# An antibody Fv against a bacterial response regulator

The surface this antibody covers on its target, a bacterial response regulator, is largely made of loops. An acidic cluster lies beside a loop of hydrophobic residues and a lysine, and the site continues onto helices with both nonpolar and charged side chains.

Target sequence: MKKILIIEDEETISSMYKAGLEDEGHQIIVAKDGEEGFIKAKEGKPDLILLDIILPKIDGFGVLKKLKEDATTKGIMVVMLTNLGQEDDKGKAKKIGAIDYWVKADYTPSEVSKKIGKLLS

Starting Fv: VH: EVQLVESGAEVKKPGSSVKVSCKASGYTFNDYAIHWVRQAPGQGLEWMGGILPFFDFTYYAQKFQGRVTITADESTSTAYMELSSLRSEDTAVYYCARATDGDWSVMAVWGQGTTVTVSS VL: QSALTQPASVSGSLGQSVTISCTGTSSDGGRLYDVSWYQQHPGKAPNLMIYETTRASGVSNRFSGSKSGNTASLTISGLQAEDEADYYCSSLVKSELIVFGGGTKLTVL

Predicted structure:
């Protein structure tokens, strides 16, 4: 069992990923914006964060930067999971410290759950 | 004291491109998103896209995807918007705007606007 | 196609209150992100008035914002002549990113 934080403002989307990950035996924390997401990362100390870019308040790149600058959270694995898919976005996310960048349209929720299982094993 | 000063008015022919500059002062340029918003005569506001300068990451409205390029140059504290393949319906005032602190999507400081006229 | 819908015009007399609505169409179950409001006088750039329930710096407490369900509202109490302007709402919309409403012309009678 691993602890996963999903930072996603759209409840229908976060619930969909949460259900798939819970079926794989993981504990899921959800945050609805970037401010809440950073707080829950510090307090919950998850093993992995799924981070959307389009968020109210602090955008996902801002959250990633804060996570990687803070000594208590910089070691947490972060995967960007988002609808944005411009050519150089993956490279930019990795330079900041994300381990990968997944476009939601490219993977089903089940495929995302399996990819996360491999990262956590 | 935060200011955004845009480049001067432009008259363009259909099929050409325009590049509008937005010179920022009074704050740390890389700390805030810059957005581009246009307004055709007698019409409402239309968001075109924006940039997060620190990340060199851009967002584009789907309508403008492929025609608009937004860039930023930290060394001069200047953002740019280039719109290509101009048509008469691109005649508008083009604004740059800086995000508010703590919310990238809220536009707190606006440039004076740049009038772009597309005519044959 | 998601959009923010505003009435084209509203009017009120000096000293009265008016409310301008902003209604979102959303494919995600009708949820509207937090809304910001902008005032624009003729020939001028827009000016941020409200974001969420927070007034921008220097904005009179006669201006207030609220949201209920898929509708945000800007309320202006104690109408003054200088309140005559165009008003735009703006929000994040899932597939369109940042969207402005069509604008509302406020006439002070």
């Amino acid at each position: 069992m691993k602890k996963i934080l999903i930072i996603e403002d759209e409840e229908t989307i976060s619930s969909m990923y949460k259900a798939g990950l819970e079926d794989e035996g993981h504990q899921i924390i959800v945050a609805k914006d970037g401010e809440e997401g950073f707080i829950k990362a510090k307090e919950g100390k998850p093993d992995l964060i799924l981070l959307d870019i389009i968020l109210p308040k602090i955008d996902g790149f801002g959250v990633l930067k804060k996570l990687k600058e803070d000594a208590t959270t910089k070691g947490i694995m972060v995967v960007m999971l988002t609808n944005l898919g411009q050519e150089d976005d993956k490279g930019k996310a990795k330079k900041i410290g994300a381990i990968d960048y997944w476009v939601k349209a490219d993977y089903t929720p089940s495929e995302v759950s399996k990819k996360i299982g491999k990262l956590l094993s | 004291e935060v200011q955004l000063v845009e480049s001067g008015a432009e008259v363009k022919k259909p099929g050409s491109s325009v590049k509008v500059s937005c010179k920022a002062s009074g704050y740390t340029f890389n700390d805030y998103a810059i957005h581009w918003v246009r307004q055709a005569p007698g019409q409402g506001l239309e968001w075109m896209g924006g940039i997060l300068p620190f990340f060199d990451f851009t967002y584009y409205a789907q309508k403008f995807q492929g025609r608009v390029t937004i860039t930023a140059d930290e060394s001069t504290s200047t953002a740019y918007m280039e719109l290509s393949s101009l048509r008469s319906e691109d005649t508008a005032v083009y604004y740059c705007a800086r995000a508010t602190d703590g919310d990238w999507s809220v536009m707190a400081v606006w440039g004076q606007g740049t009038t772009v006229t597309v005519s044959s | 196609q998601s959009a923010l819908t505003q009435p084209a015009s509203v009017s009120g007399s000096l000293g009265q209150s008016v409310t301008i609505s902003c209604t979102g169409t959303s494919s995600d179950g009708g949820r509207l992100y937090d809304v910001s409001w902008y005032q624009q006088h003729p020939g001028k750039a827009p000016n941020l008035m409200i974001y969420e329930t927070t007034r921008a710096s220097g904005v009179s407490n006669r201006f207030s914002g609220s949201k209920s369900g898929n509708t945000a509202s800007l309320t202006i109490s104690g109408l003054q002549a200088e309140d005559e302007a165009d008003y735009y709402c703006s929000s994040l919309v899932k597939s369109e990113l940042i969207v402005f409403g069509g604008g509302t012309k406020l006439t002070v009678l």

Every structure and outcome here comes from a model's prediction, not from an experiment. Binder residues carry H: or L: for the heavy or light chain, and target residues have no prefix. Numbering is sequential along each chain.

## H:Phe57 to Leu and H:Trp104 to Lys

With H:Phe57 to Leu and H:Trp104 to Lys, predicted affinity falls steeply. In the starting design, the CDR-H2 phenylalanine lies against Ile53, Phe61, Leu84 and Asp89, while the CDR-H3 tryptophan hydrogen-bonds to the backbone of Leu55 and Lys57. The variant cannot be placed reliably, and either lost ring could be responsible. The starting design remains the incumbent.

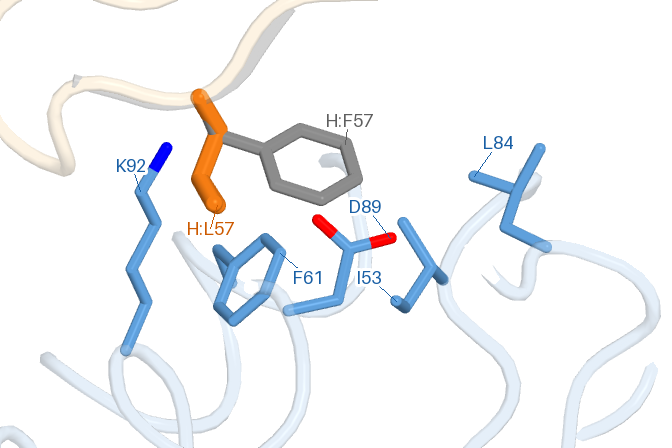
H:Phe57 (gray) to Leu (orange), overlaid on the earlier pose, with the target's Ile53, Phe61, Leu84 and Asp89 in blue. These views use one predicted model apiece and draw its polar contacts as dashes; only those that persist from model to model count as bonds in the text.

## H:Phe55 to Val

Changing H:Phe55 to Val in CDR-H2 brings a large improvement in computed binding. Valine keeps Phe61 and Ile96, exchanging Gly62 and Lys65 for Lys92. Meanwhile H:Phe54 reaches Phe61 and Ile96, and H:Asp31 forms a salt bridge with Lys65. The smaller side chain probably lets its neighbours settle against the helices. This becomes the incumbent.

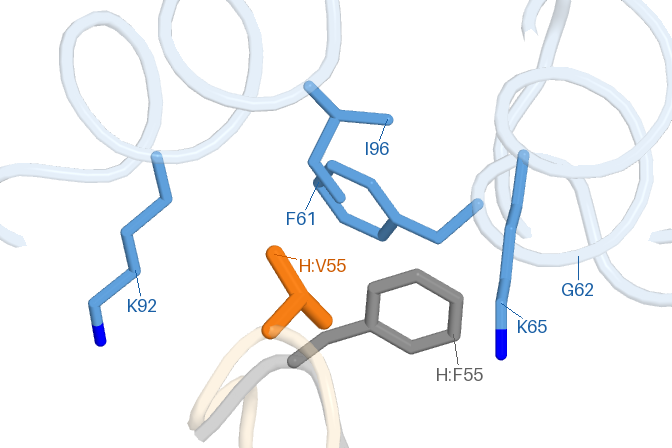
H:Phe55 to Val, beside Phe61, Lys65, Lys92 and Ile96.

## L:Glu52 to Gln

The L:Glu52 to Gln variant is predicted to bind about as tightly as the incumbent. This CDR-L2 residue loses its salt bridge to Lys57 but still rests against it, and L:Lys94 gains contact with Ile54. The charge seems dispensable, perhaps because L:Asp34 also pairs with Lys57. Glutamate stays.

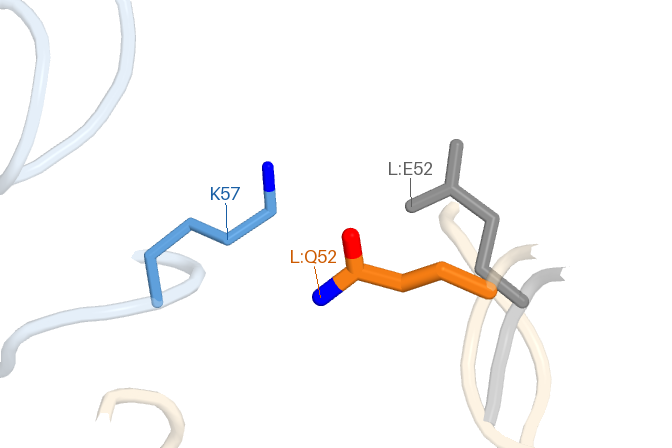
L:Glu52 to Gln, next to Lys57.

## H:Leu52 to His and L:Arg31 to Asn

With H:Leu52 to His and L:Arg31 to Asn, modelled affinity rises. In CDR-H2, leucine touches Asp59 and Phe61; histidine gives up Phe61 but hydrogen-bonds to Asp59, a plausible advantage beside a carboxylate. In CDR-L1, arginine only grazes Glu10, and asparagine finds no lasting partner. Elsewhere, L:Asp34 gains a hydrogen bond to the Lys57 backbone as L:Tyr33 loses one to Asp9. This design cannot separate the two changes, and both carry forward.

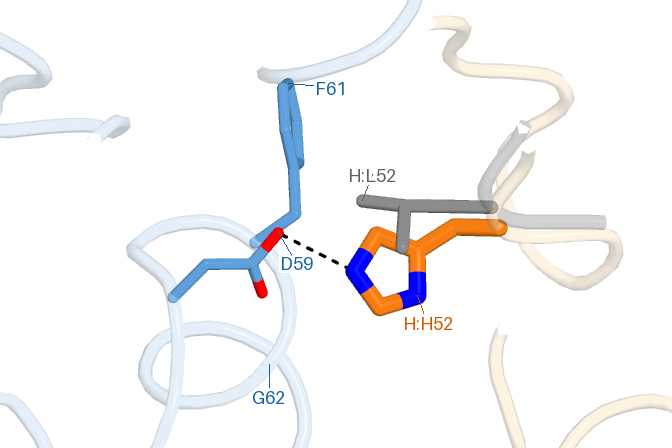
H:Leu52 to His, with Asp59, Phe61 and Gly62.

## H:Tyr59 to Glu

H:Tyr59 changes to Glu, and the predicted result is a severe decline in binding. The CDR-H2 tyrosine contacts Ile53 and Leu84 and hydrogen-bonds to Asp59. Glutamate yields no dependable pose, but it presumably sacrifices the ring's packing and brings a negative charge near Asp59. The incumbent stands.

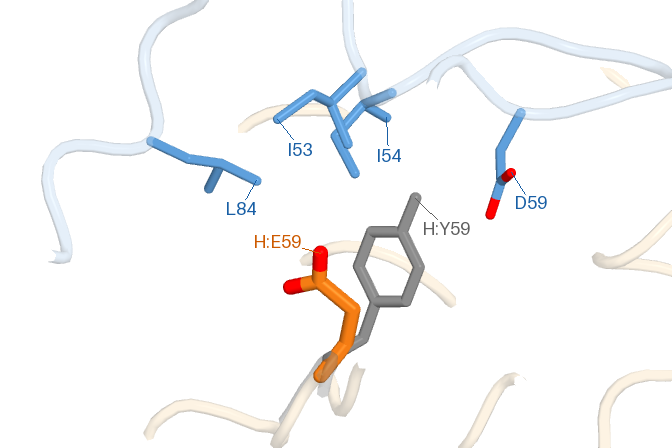
H:Tyr59 to Glu, among Ile53, Ile54, Asp59 and Leu84.

## H:Tyr59 to Thr and H:Asp103 to Asn

The design combining H:Tyr59 to Thr with H:Asp103 to Asn is expected to bind far less tightly than the incumbent. Threonine loses the tyrosine's contacts and merely brushes Ile54. Asparagine lies against Lys57 as aspartate does, though H:Trp104 loses Ile58. The missing tyrosine is the likelier cause, given the glutamate result, but it is not isolated here. Neither change is kept.

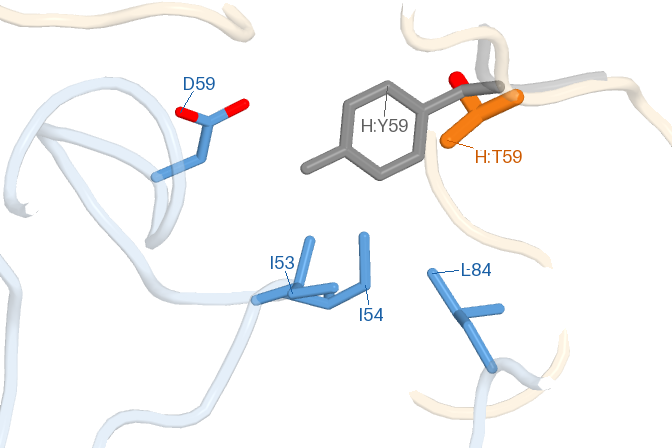
H:Tyr59 to Thr, with Ile53, Ile54, Asp59 and Leu84.

## H:Phe54 to Ser and H:Val55 to Ser

With H:Phe54 to Ser and H:Val55 to Ser, computed affinity drops sharply. Both incumbent side chains cover Phe61 and Ile96. Afterwards H:Ser54 retains only Lys65, and H:Ser55 scarcely reaches Lys92 and Ile96. Two small polar residues apparently cannot cover this hydrophobic patch, and the pair is discarded.

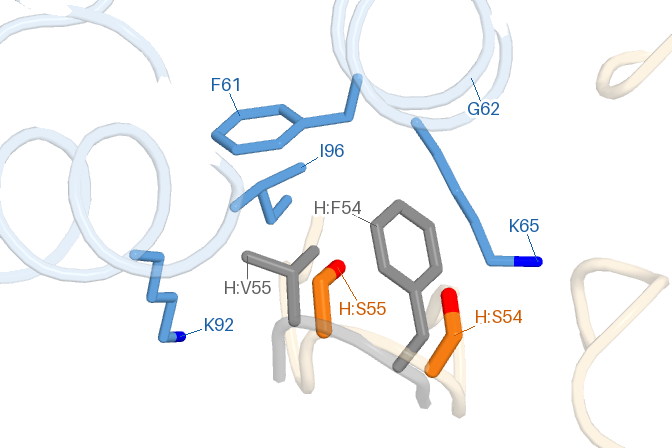
H:Phe54 to Ser and H:Val55 to Ser, facing Phe61, Lys65, Lys92 and Ile96.

## L:Leu92 to Phe

Changing L:Leu92 to Phe in CDR-L3 improves predicted binding. Leucine touches only Pro56, whereas the ring spans Ile54, Leu55 and Pro56, likely burying more of this nonpolar stretch. Nearby, L:Tyr33 regains its hydrogen bond to Asp9 and L:Glu52 its salt bridge to Lys57, while L:Asp34 loses its bond to the Lys57 backbone. This design takes over as incumbent.

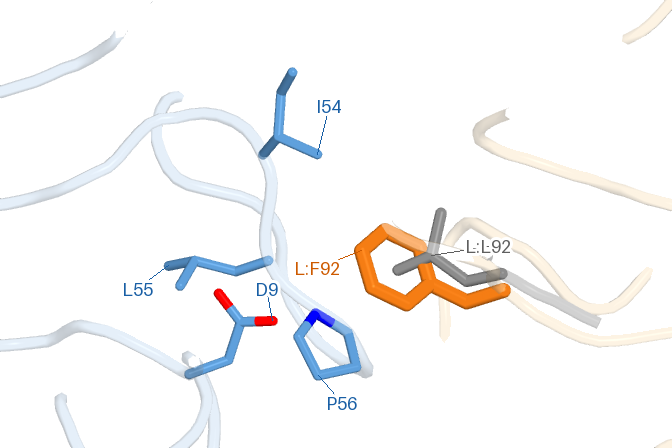
L:Leu92 to Phe, alongside Asp9, Ile54, Leu55 and Pro56.

## L:Glu52 to Lys and L:Phe92 to Asn

The variant carrying L:Glu52 to Lys and L:Phe92 to Asn is modelled as binding much more weakly than the incumbent. No trustworthy pose emerges. Lysine could repel Lys57, the glutamate's partner, and asparagine could forfeit the ring's packing from Ile54 to Pro56. Their shares are unknown, and both are dropped.

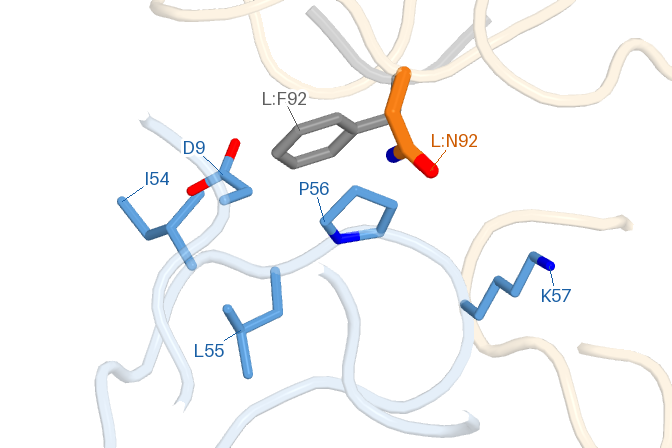
L:Phe92 to Asn, near Ile54, Leu55, Pro56 and Lys57.

## H:Gly102 to Glu and L:Phe92 to Gly

With H:Gly102 to Glu and L:Phe92 to Gly, expected affinity falls a long way. In the incumbent, H:Gly102 of CDR-H3 only skims Lys57 and Ile58, while L:Phe92 lies along the hydrophobic loop. Losing the ring is the natural suspect, but two changes and an uncertain pose leave that unproven. The incumbent is retained.

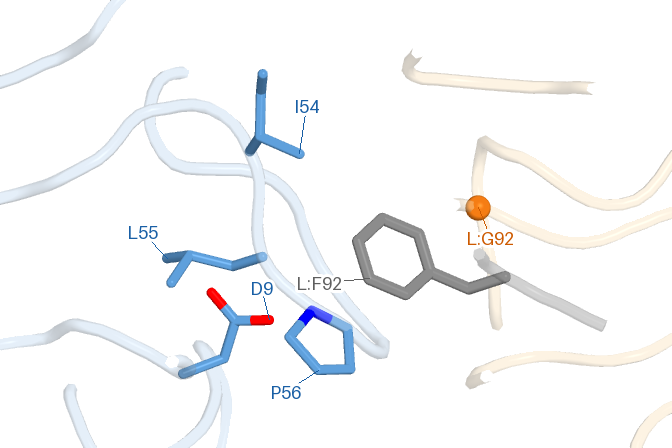
L:Phe92 to Gly, with Asp9, Ile54, Leu55 and Pro56.

## L:Asn31 to Arg

L:Asn31 changes back to Arg, with essentially no effect on predicted binding. Arginine adds a hydrogen bond to the Asp9 backbone where asparagine has no stable contact, yet earns nothing evident for it. This suggests that H:His52 supplied the earlier paired gain. Asparagine stays.

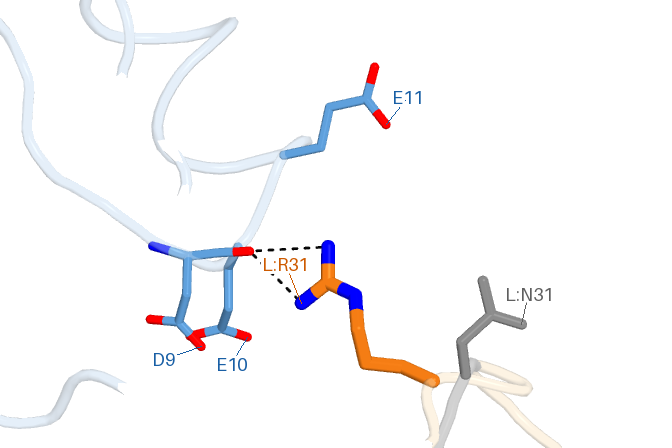
L:Asn31 to Arg, beside Asp9, Glu10 and Glu11.

## H:Phe57 to Lys

The H:Phe57 to Lys variant is computed to bind less tightly than the incumbent. Lysine keeps Phe61 and forms a salt bridge with Asp89, but lets go of Ile53 and Leu84, and H:Val55 slips off Phe61. The ion pair apparently does not repay the lost hydrophobic packing, so phenylalanine remains.

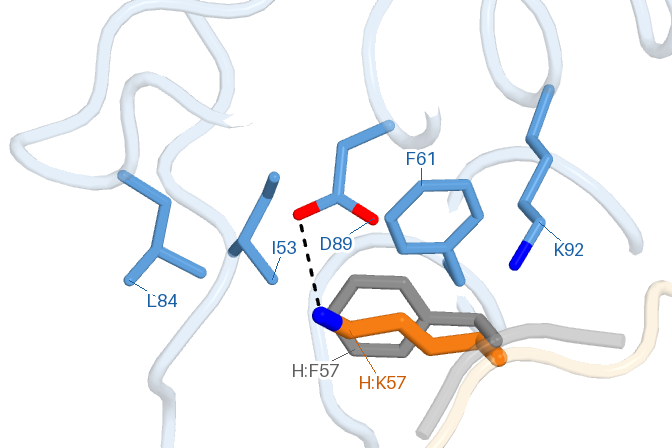
H:Phe57 to Lys, among Ile53, Phe61, Leu84 and Asp89.

## H:Gly102 to Trp

With H:Gly102 to Trp, modelled affinity stays about where it was. Despite its bulk, tryptophan makes the same glancing contact with Lys57 and Ile58 as glycine, suggesting a position with spare room and little to grip. The change is not adopted.

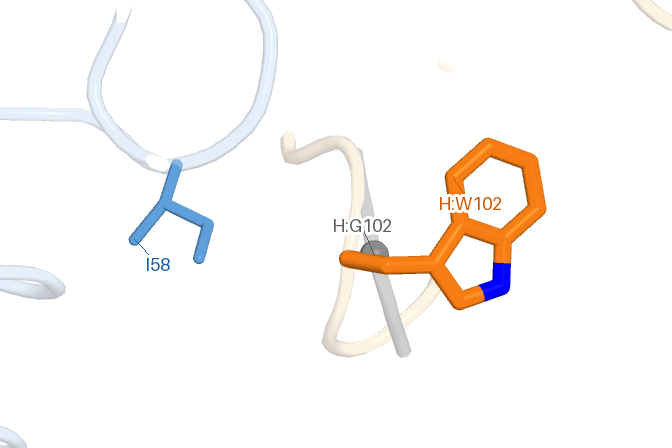
H:Gly102 to Trp, near Ile58.

## H:His52 to Tyr

Changing H:His52 to Tyr produces a decline in predicted binding. Tyrosine touches more of the target, covering Asp59, Phe61 and Gly62, but lacks the hydrogen bond to Asp59. Leucine lacks it too, so that bond seems to matter more here than extra packing. Histidine stays.

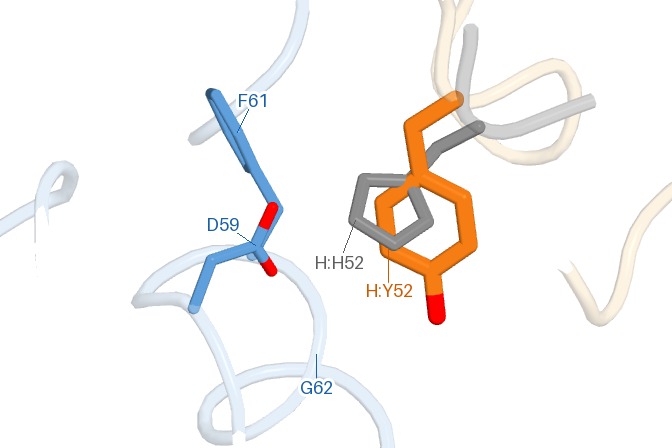
H:His52 to Tyr, with Asp59, Phe61 and Gly62.

## What this target wants from a binder

The best design carries H:Phe55 to Val, H:Leu52 to His, L:Arg31 to Asn and L:Leu92 to Phe. Its interface is modelled with confidence, and its predicted binding is far better than the starting design's.

Final Fv: VH: EVQLVESGAEVKKPGSSVKVSCKASGYTFNDYAIHWVRQAPGQGLEWMGGIHPFVDFTYYAQKFQGRVTITADESTSTAYMELSSLRSEDTAVYYCARATDGDWSVMAVWGQGTTVTVSS VL: QSALTQPASVSGSLGQSVTISCTGTSSDGGNLYDVSWYQQHPGKAPNLMIYETTRASGVSNRFSGSKSGNTASLTISGLQAEDEADYYCSSFVKSELIVFGGGTKLTVL

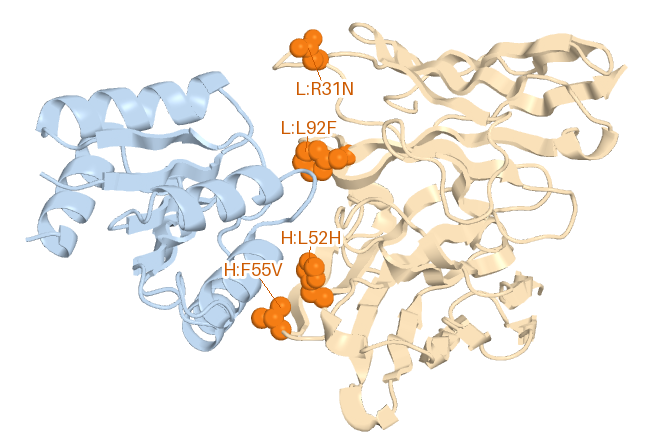
The final complex, with the target pale blue, the binder pale orange and side chains differing from the start as orange spheres.

Around Phe61, the predictions favor hydrophobic cover from CDR-H2: rings at H:54 and H:57, and a compact valine at H:55. Beside Asp59 they favor rings that hydrogen-bond to it, H:His52 and H:Tyr59. Along Ile54 to Pro56, they prefer phenylalanine to leucine at L:92.

H:Trp104 holds that loop's backbone, L:Asp34 pairs with Lys57, and L:Lys94 meets Glu8, Asp9 and Asp52, though none of these binder residues is tested alone. There is some latitude at L:31 and H:102, and for glutamine at L:52.

The predictions argue against phenylalanine at H:55, tyrosine at H:52 and, above all, trading the favored aromatic rings for small polar or charged side chains, even when a new salt bridge results.